# Substitutions in a minibinder against a bacterial head-tail adaptor protein

Target, a bacterial head-tail adaptor protein: MLRSGDLNKLIDIQAQTKASDSMGGFTTTWTTLAANVAAAIWDATSNERNQANATTLIITHRVRIRYRSIFRSAWRLKFGNRYFSIVSVVNPGEKNEYLDLFCKEAA

Starting binder: SRRAAAAHLDEILDNMNEMSAAELTRQLRRAARLMGPDFDRFLREAGYEEYGSDGSLKAVRSAPELMKILVELAEWYNDQ

Backbone model:
């Protein structure tokens, strides 16, 4: 069982939203779908980076959260002033215990 | 049916960033019809008692607010 003490960081899960502007057009904003989600954050291992690079994907971090049945790779993570785009979402062993999010940190 | 409701919610989740509040409201209302009594139970458990039993929204809500509700609803429904 994954203990909550192992997830010792707090992140926000965000989705992109179109918002109307005052000129009849749209602007793009980020909406927080879930705030203060407990997470563990690790640098990506050499193996994880090498596998991603073989398919022209770049990953910098693996982020683990408790299992959620609804997650979309188009969403992003916010950790303080740091932002992570989602490269892939993995449910290890299909056990529905947690999700591993392989991420690229925005520059 | 449950399968139809789940499929509808997945379609909304995949397209919701392009939808206006009016479009999201219409899609939520359709989801409510497909879910039947489960929708009312969701509203009570999540604290949205200001919604009508027919899935109508009593208060006007912004697209971001509706997106958050739809994610909560979809997660809740998958857990039932």
């Amino acid at each position: 069982m994954l203990r909550s003490g192992d997830l010792n960081k707090l992140i926000d899960i965000q989705a992109q939203t179109k918002a109307s502007d005052s000129m009849g057009g749209f602007t793009t904003t980020w909406t927080t779908l879930a705030a203060n989600v407990a997470a563990a954050i690790w640098d990506a291992t050499s193996n994880e980076r090498n596998q991603a690079n073989a398919t022209t994907l770049i990953i910098t971090h693996r982020v683990r959260i408790r299992y959620r049945s609804i997650f979309r790779s188009a969403w992003r993570l916010k950790f303080g002033n740091r932002y992570f785009s989602i490269v892939s979402v993995v449910n290890p062993g299909e056990k529905n215990e947690y999700l591993d999010l392989f991420c690229k940190e925005a520059a | 049916s449950r399968r139809a409701a789940a499929a509808h919610l997945d379609e909304i989740l995949d397209n919701m960033n392009e939808m206006s509040a009016a479009e999201l409201t219409r899609q939520l209302r359709r989801a409510a019809r497909l879910m039947g009594p489960d929708f009312d139970r969701f509203l009570r458990e999540a604290g949205y008692e200001e919604y009508g039993s027919d899935g109508s929204l009593k208060a006007v809500r912004s697209a971001p607010e509706l997106m958050k509700i739809l994610v909560e609803l979809a997660e809740w429904y998958n857990d039932q």

All structures and outcomes here come from computational prediction and may not reflect real binding.

## K68F/E75F

Both positions sit on the binder's helix 4. K68 grazes target T32 and L33, while E75 forms a salt bridge with target R68 and packs against I70. Relative to the starting design, predicted binding deteriorates sharply, and the mutant cannot be placed reliably on the target. Losing the charge pair is a plausible cause, but either phenylalanine could be responsible.

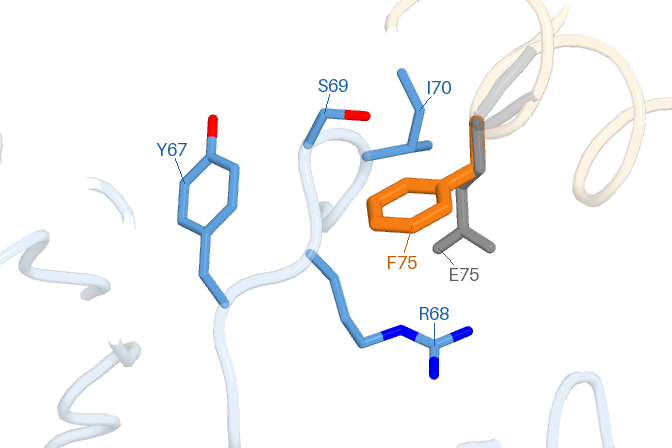
E75F, overlaid on the earlier design's pose near target Y67, R68, S69 and I70, with the old side chain gray, the new one orange and target residues blue. Dashes in these pictures mark polar contacts in a single prediction; the discussion ignores those that don't recur across predictions.

## E75D

Here only binder E75, the partner of target R68 and I70, changes. Predicted binding heads steeply downward, with no trustworthy pose. Aspartate keeps the charge but is a methylene shorter, so glutamate's length is probably needed to reach the arginine while lying against the isoleucine.

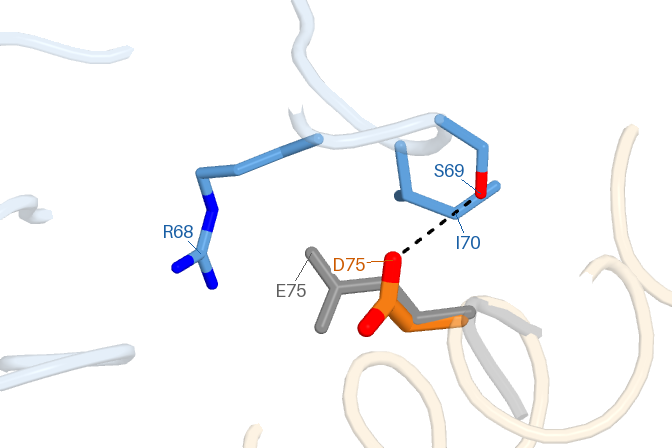
E75D beside target R68, S69 and I70.

## D14S

D14, on the binder's helix 1, makes a salt bridge with target R72. With serine there, computed binding is down. S14 only brushes the arginine, and a neutral hydroxyl is presumably a poor substitute for a carboxylate beside that positive charge.

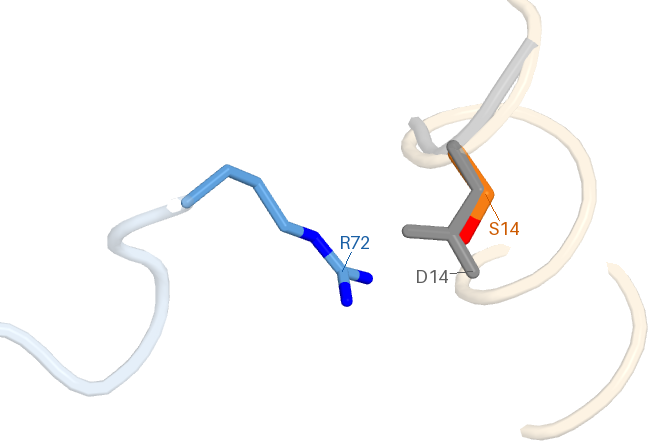
D14S beside target R72.

## N17S

Binder N17, also on helix 1, makes a backbone-to-backbone hydrogen bond with target K18. The N17S form is predicted to grip the target more tightly and becomes the working design. Serine keeps that bond and adds packing on target Q16, while binder E18 now packs against target K18. The smaller side chain may let the helix settle closer to this strand.

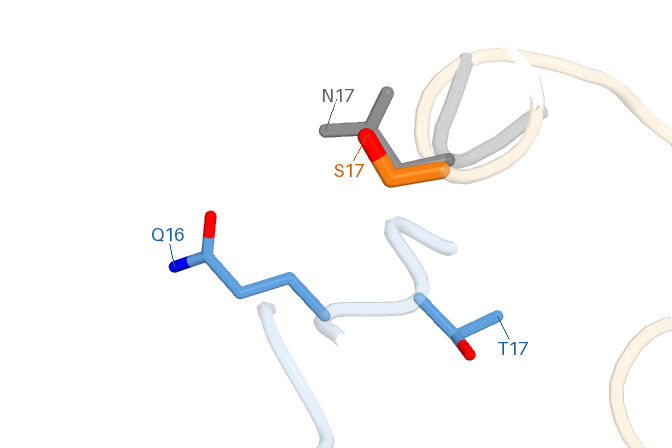
N17S beside target Q16 and T17.

## M67N

M67, on the binder's helix 4, rests on target T17. The predicted effect of asparagine is neutral, so methionine stays. N67 still meets T17, and binder S20 picks up target F26, but binder S17 and E18 lose their hydrogen bond, packing and salt bridge with target K18. These changes may offset one another.

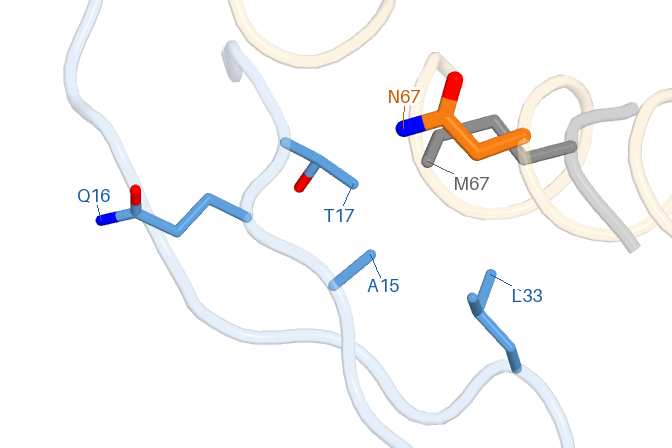
M67N among target A15, Q16, T17 and L33.

## V71H

Binder V71 packs from helix 4 against target L33 and W75. Compared with the working design, modelled binding falls off badly. Histidine touches the same residues, but binder M16 loses its packing on W75. A larger, polar ring probably fits this hydrophobic patch poorly and disturbs its neighbor.

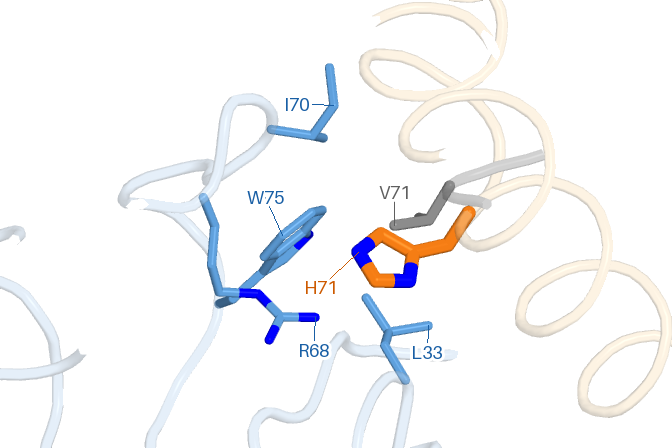
V71H among target L33, R68, I70 and W75.

## A74V

A74, further along the binder's helix 4, lies against target I70. With valine, predicted binding moves downward. V74 still packs on I70, and binder N78 even gains a hydrogen bond to target S69. The contacts do not explain the loss, though a branched side chain may be too bulky here.

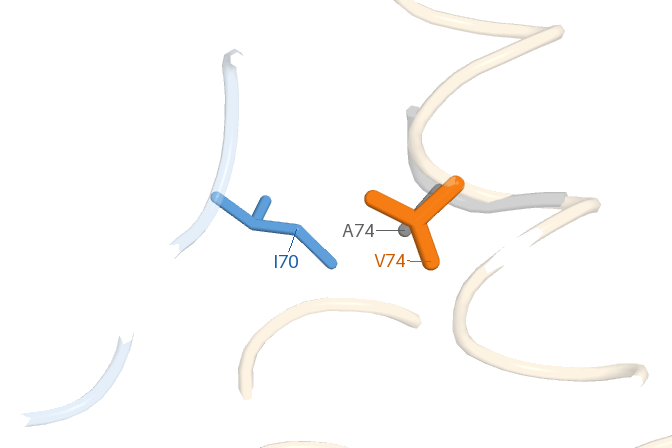
A74V beside target I70.

## N78Q

In the working design, N78 near the end of helix 4 only skims target S69 and I70. Computed binding is flat with glutamine, which is not kept. The longer amide packs on S69, apparently without adding anything useful.

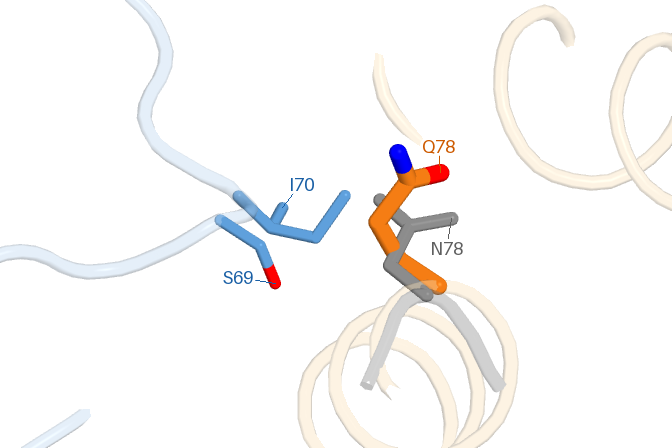
N78Q beside target S69 and I70.

## N78T

The same binder asparagine, loosely touching target S69 and I70, now becomes threonine. This form is expected to hold the target more tightly and is the new working design. T78 packs on S69. Since glutamine does too, that contact alone cannot be the explanation, and threonine's compact shape may simply fit the loop better.

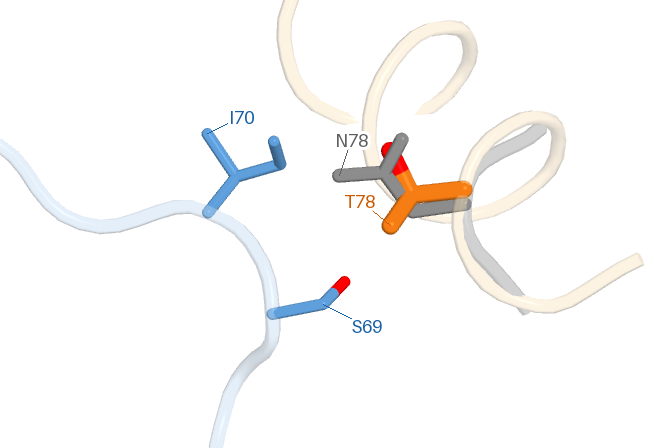
N78T beside target S69 and I70.

## A63G

Binder A63, on helix 4, makes only glancing contact with target T17. Glycine is neutral for predicted binding, and alanine is retained. G63 has no consistent contact with the target, which suggests the methyl group contributes little.

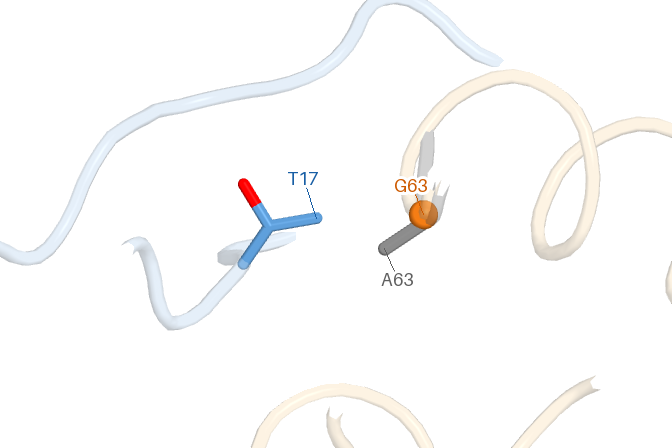
A63G beside target T17.

## S17Q

Binder S17 packs on target Q16 and shares a backbone hydrogen bond with target K18. Predicted binding stays about level, so serine remains. Glutamine packs on target A15 and Q16 and hydrogen-bonds to the backbones of target Q16 and A74, while binder S20 meets target F26. The K18 bond is gone, so this may be an even trade. It also shows that small size is not essential here.

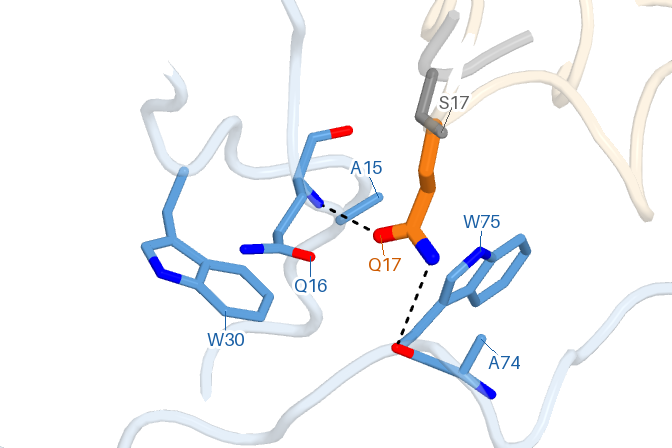
S17Q among target A15, Q16, W30, A74 and W75.

## L28R/M67V

Binder L28, on helix 2, has no lasting target contact, while M67 rests on target T17. Predicted binding goes up, and both substitutions enter the working design. R28 stays off the interface and V67 packs on T17. Binder S20 gains target F26, and binder S17 loses its backbone bond to target K18. Valine may fit more snugly, or arginine may act through the binder's own fold, but neither is tested alone.

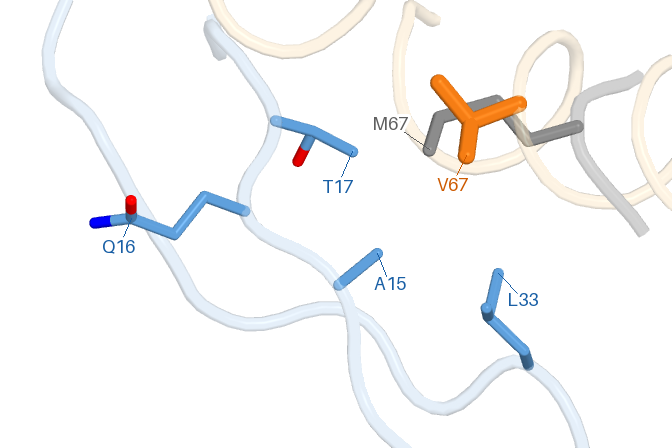
M67V among target A15, Q16, T17 and L33.

## A74I

Binder A74, still lying against target I70, now becomes isoleucine. Computed binding is far down against the working design, and no dependable pose emerges. Together with the milder loss for valine, this suggests that the bigger the branched side chain, the harder it is for helix 4 to seat on I70.

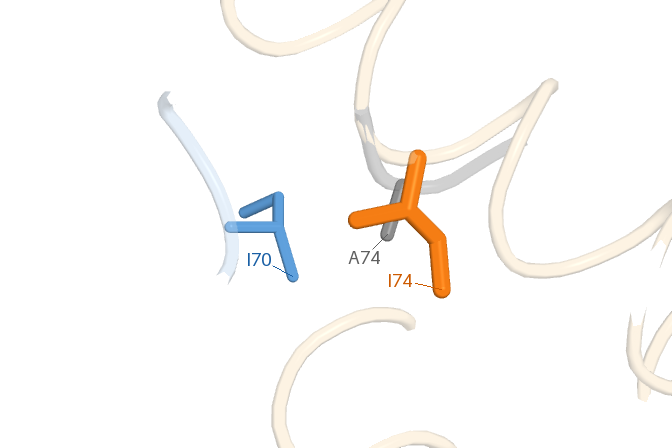
A74I beside target I70.

## A6K/E72D

Neither binder A6 on helix 1 nor E72 on helix 4 touches the target consistently. The double mutant is predicted to grip about as tightly as the working design and is not carried forward. K6 just reaches target I70 and D72 stays clear, so both positions seem peripheral.

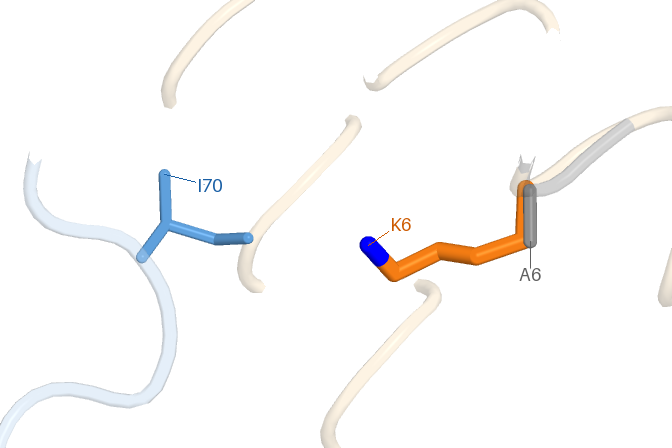
A6K beside target I70.

## V67Y

Binder V67 packs on target T17. Tyrosine is strongly unfavorable for predicted binding. Its ring contacts target Q16 as well as T17, but binder M16 comes off target W75. Methionine, asparagine and valine are all accommodated here, so the rigid aromatic bulk is the likely problem.

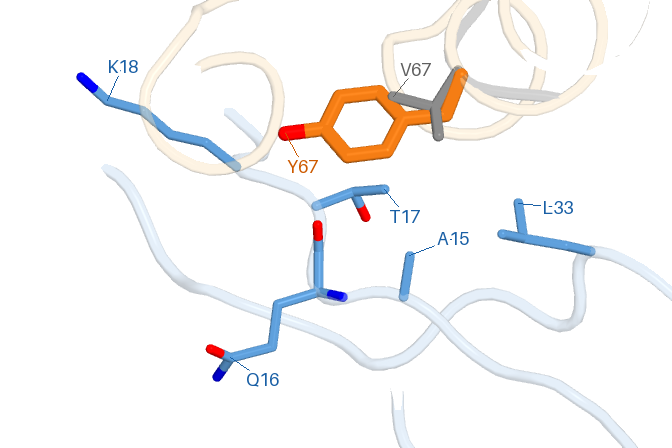
V67Y among target A15, Q16, T17, K18 and L33.

## M19E

M19, in the loop after the binder's helix 1, lightly touches target K18. Relative to the working design, modelled binding deteriorates severely, and the complex has no reliable pose. So slight a contact does not account for this. Methionine may support the binder's own structure in a way a charged residue cannot.

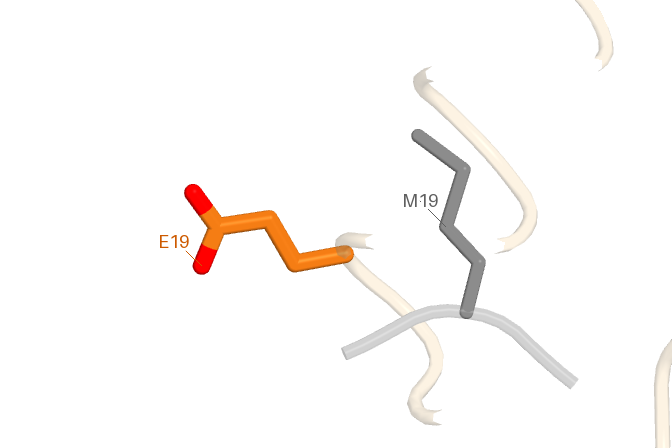
M19E overlaid on the earlier design's pose, with no target residue close enough to be drawn.

## M16H

Binder M16 reaches from helix 1 to pack on target W75. Predicted binding turns sharply downward. Histidine hydrogen-bonds to the backbone of target Q16 but gives up the tryptophan. That polar bond seems unable to replace a flexible, nonpolar side chain lying against the indole ring.

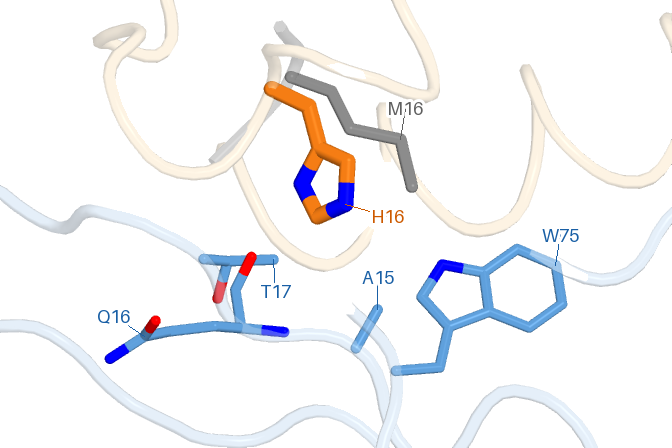
M16H among target A15, Q16, T17 and W75.

## V71L

Binder V71, on target L33 and W75, now becomes leucine. Computed binding is down by a wide margin. Leucine keeps both contacts and adds target I70, so the contacts alone do not explain the drop. As histidine also fares badly, the site probably selects for valine's size and shape, and hydrophobicity is not enough.

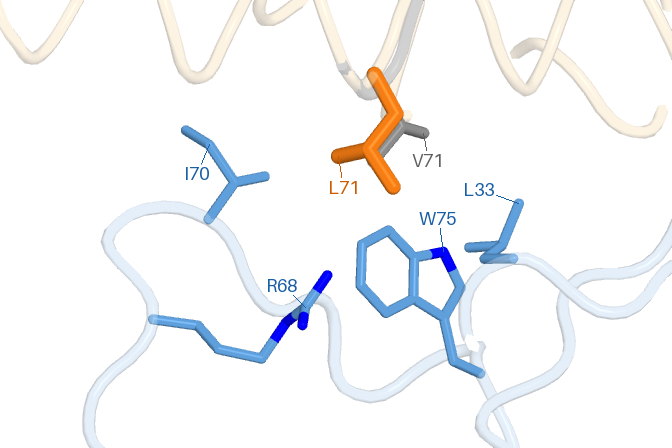
V71L among target L33, R68, I70 and W75.

## The resulting design

The best design carries N17S/L28R/M67V/N78T. It has a confidently modelled interface and is predicted to bind far better than the starting binder.

Final binder: SRRAAAAHLDEILDNMSEMSAAELTRQRRRAARLMGPDFDRFLREAGYEEYGSDGSLKAVRSAPELVKILVELAEWYTDQ

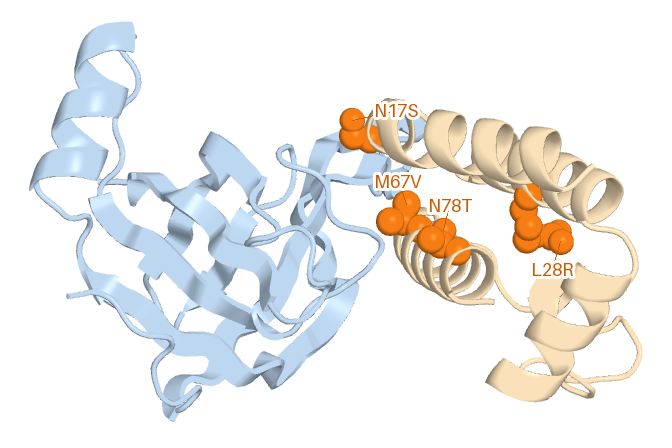
The whole final complex, with the target pale blue, the binder pale orange and side chains that differ from the start as orange spheres.

## What this target wants from a binder

The predictions favor closely fitted nonpolar side chains, supported by acids facing the target's arginines. Binder M16 and V71 share target W75, with V71 also on L33, and A74 lies against target I70. Keep methionine at 16, valine at 71 and alanine at 74. Binder E75 pairs with target R68 and seems to need its full length, while D14 pairs with target R72. Binder D10 and L13 also engage R72, though neither is varied.

Around these, the predictions favor serine or glutamine at binder position 17 against target Q16, threonine at 78 against target S69, and a nonaromatic residue at 67 against target T17. Valine is the choice at 67, although its gain cannot be separated from L28R. Binder positions 6, 63 and 72 tolerate the substitutions tried.

The modelling argues against added bulk at binder positions 71 and 74, tyrosine at 67, histidine at 16, shortening E75, neutralizing D14, and glutamate in place of M19. Extra contacts alone are a poor guide, since several mutants gain them while their predicted binding falls.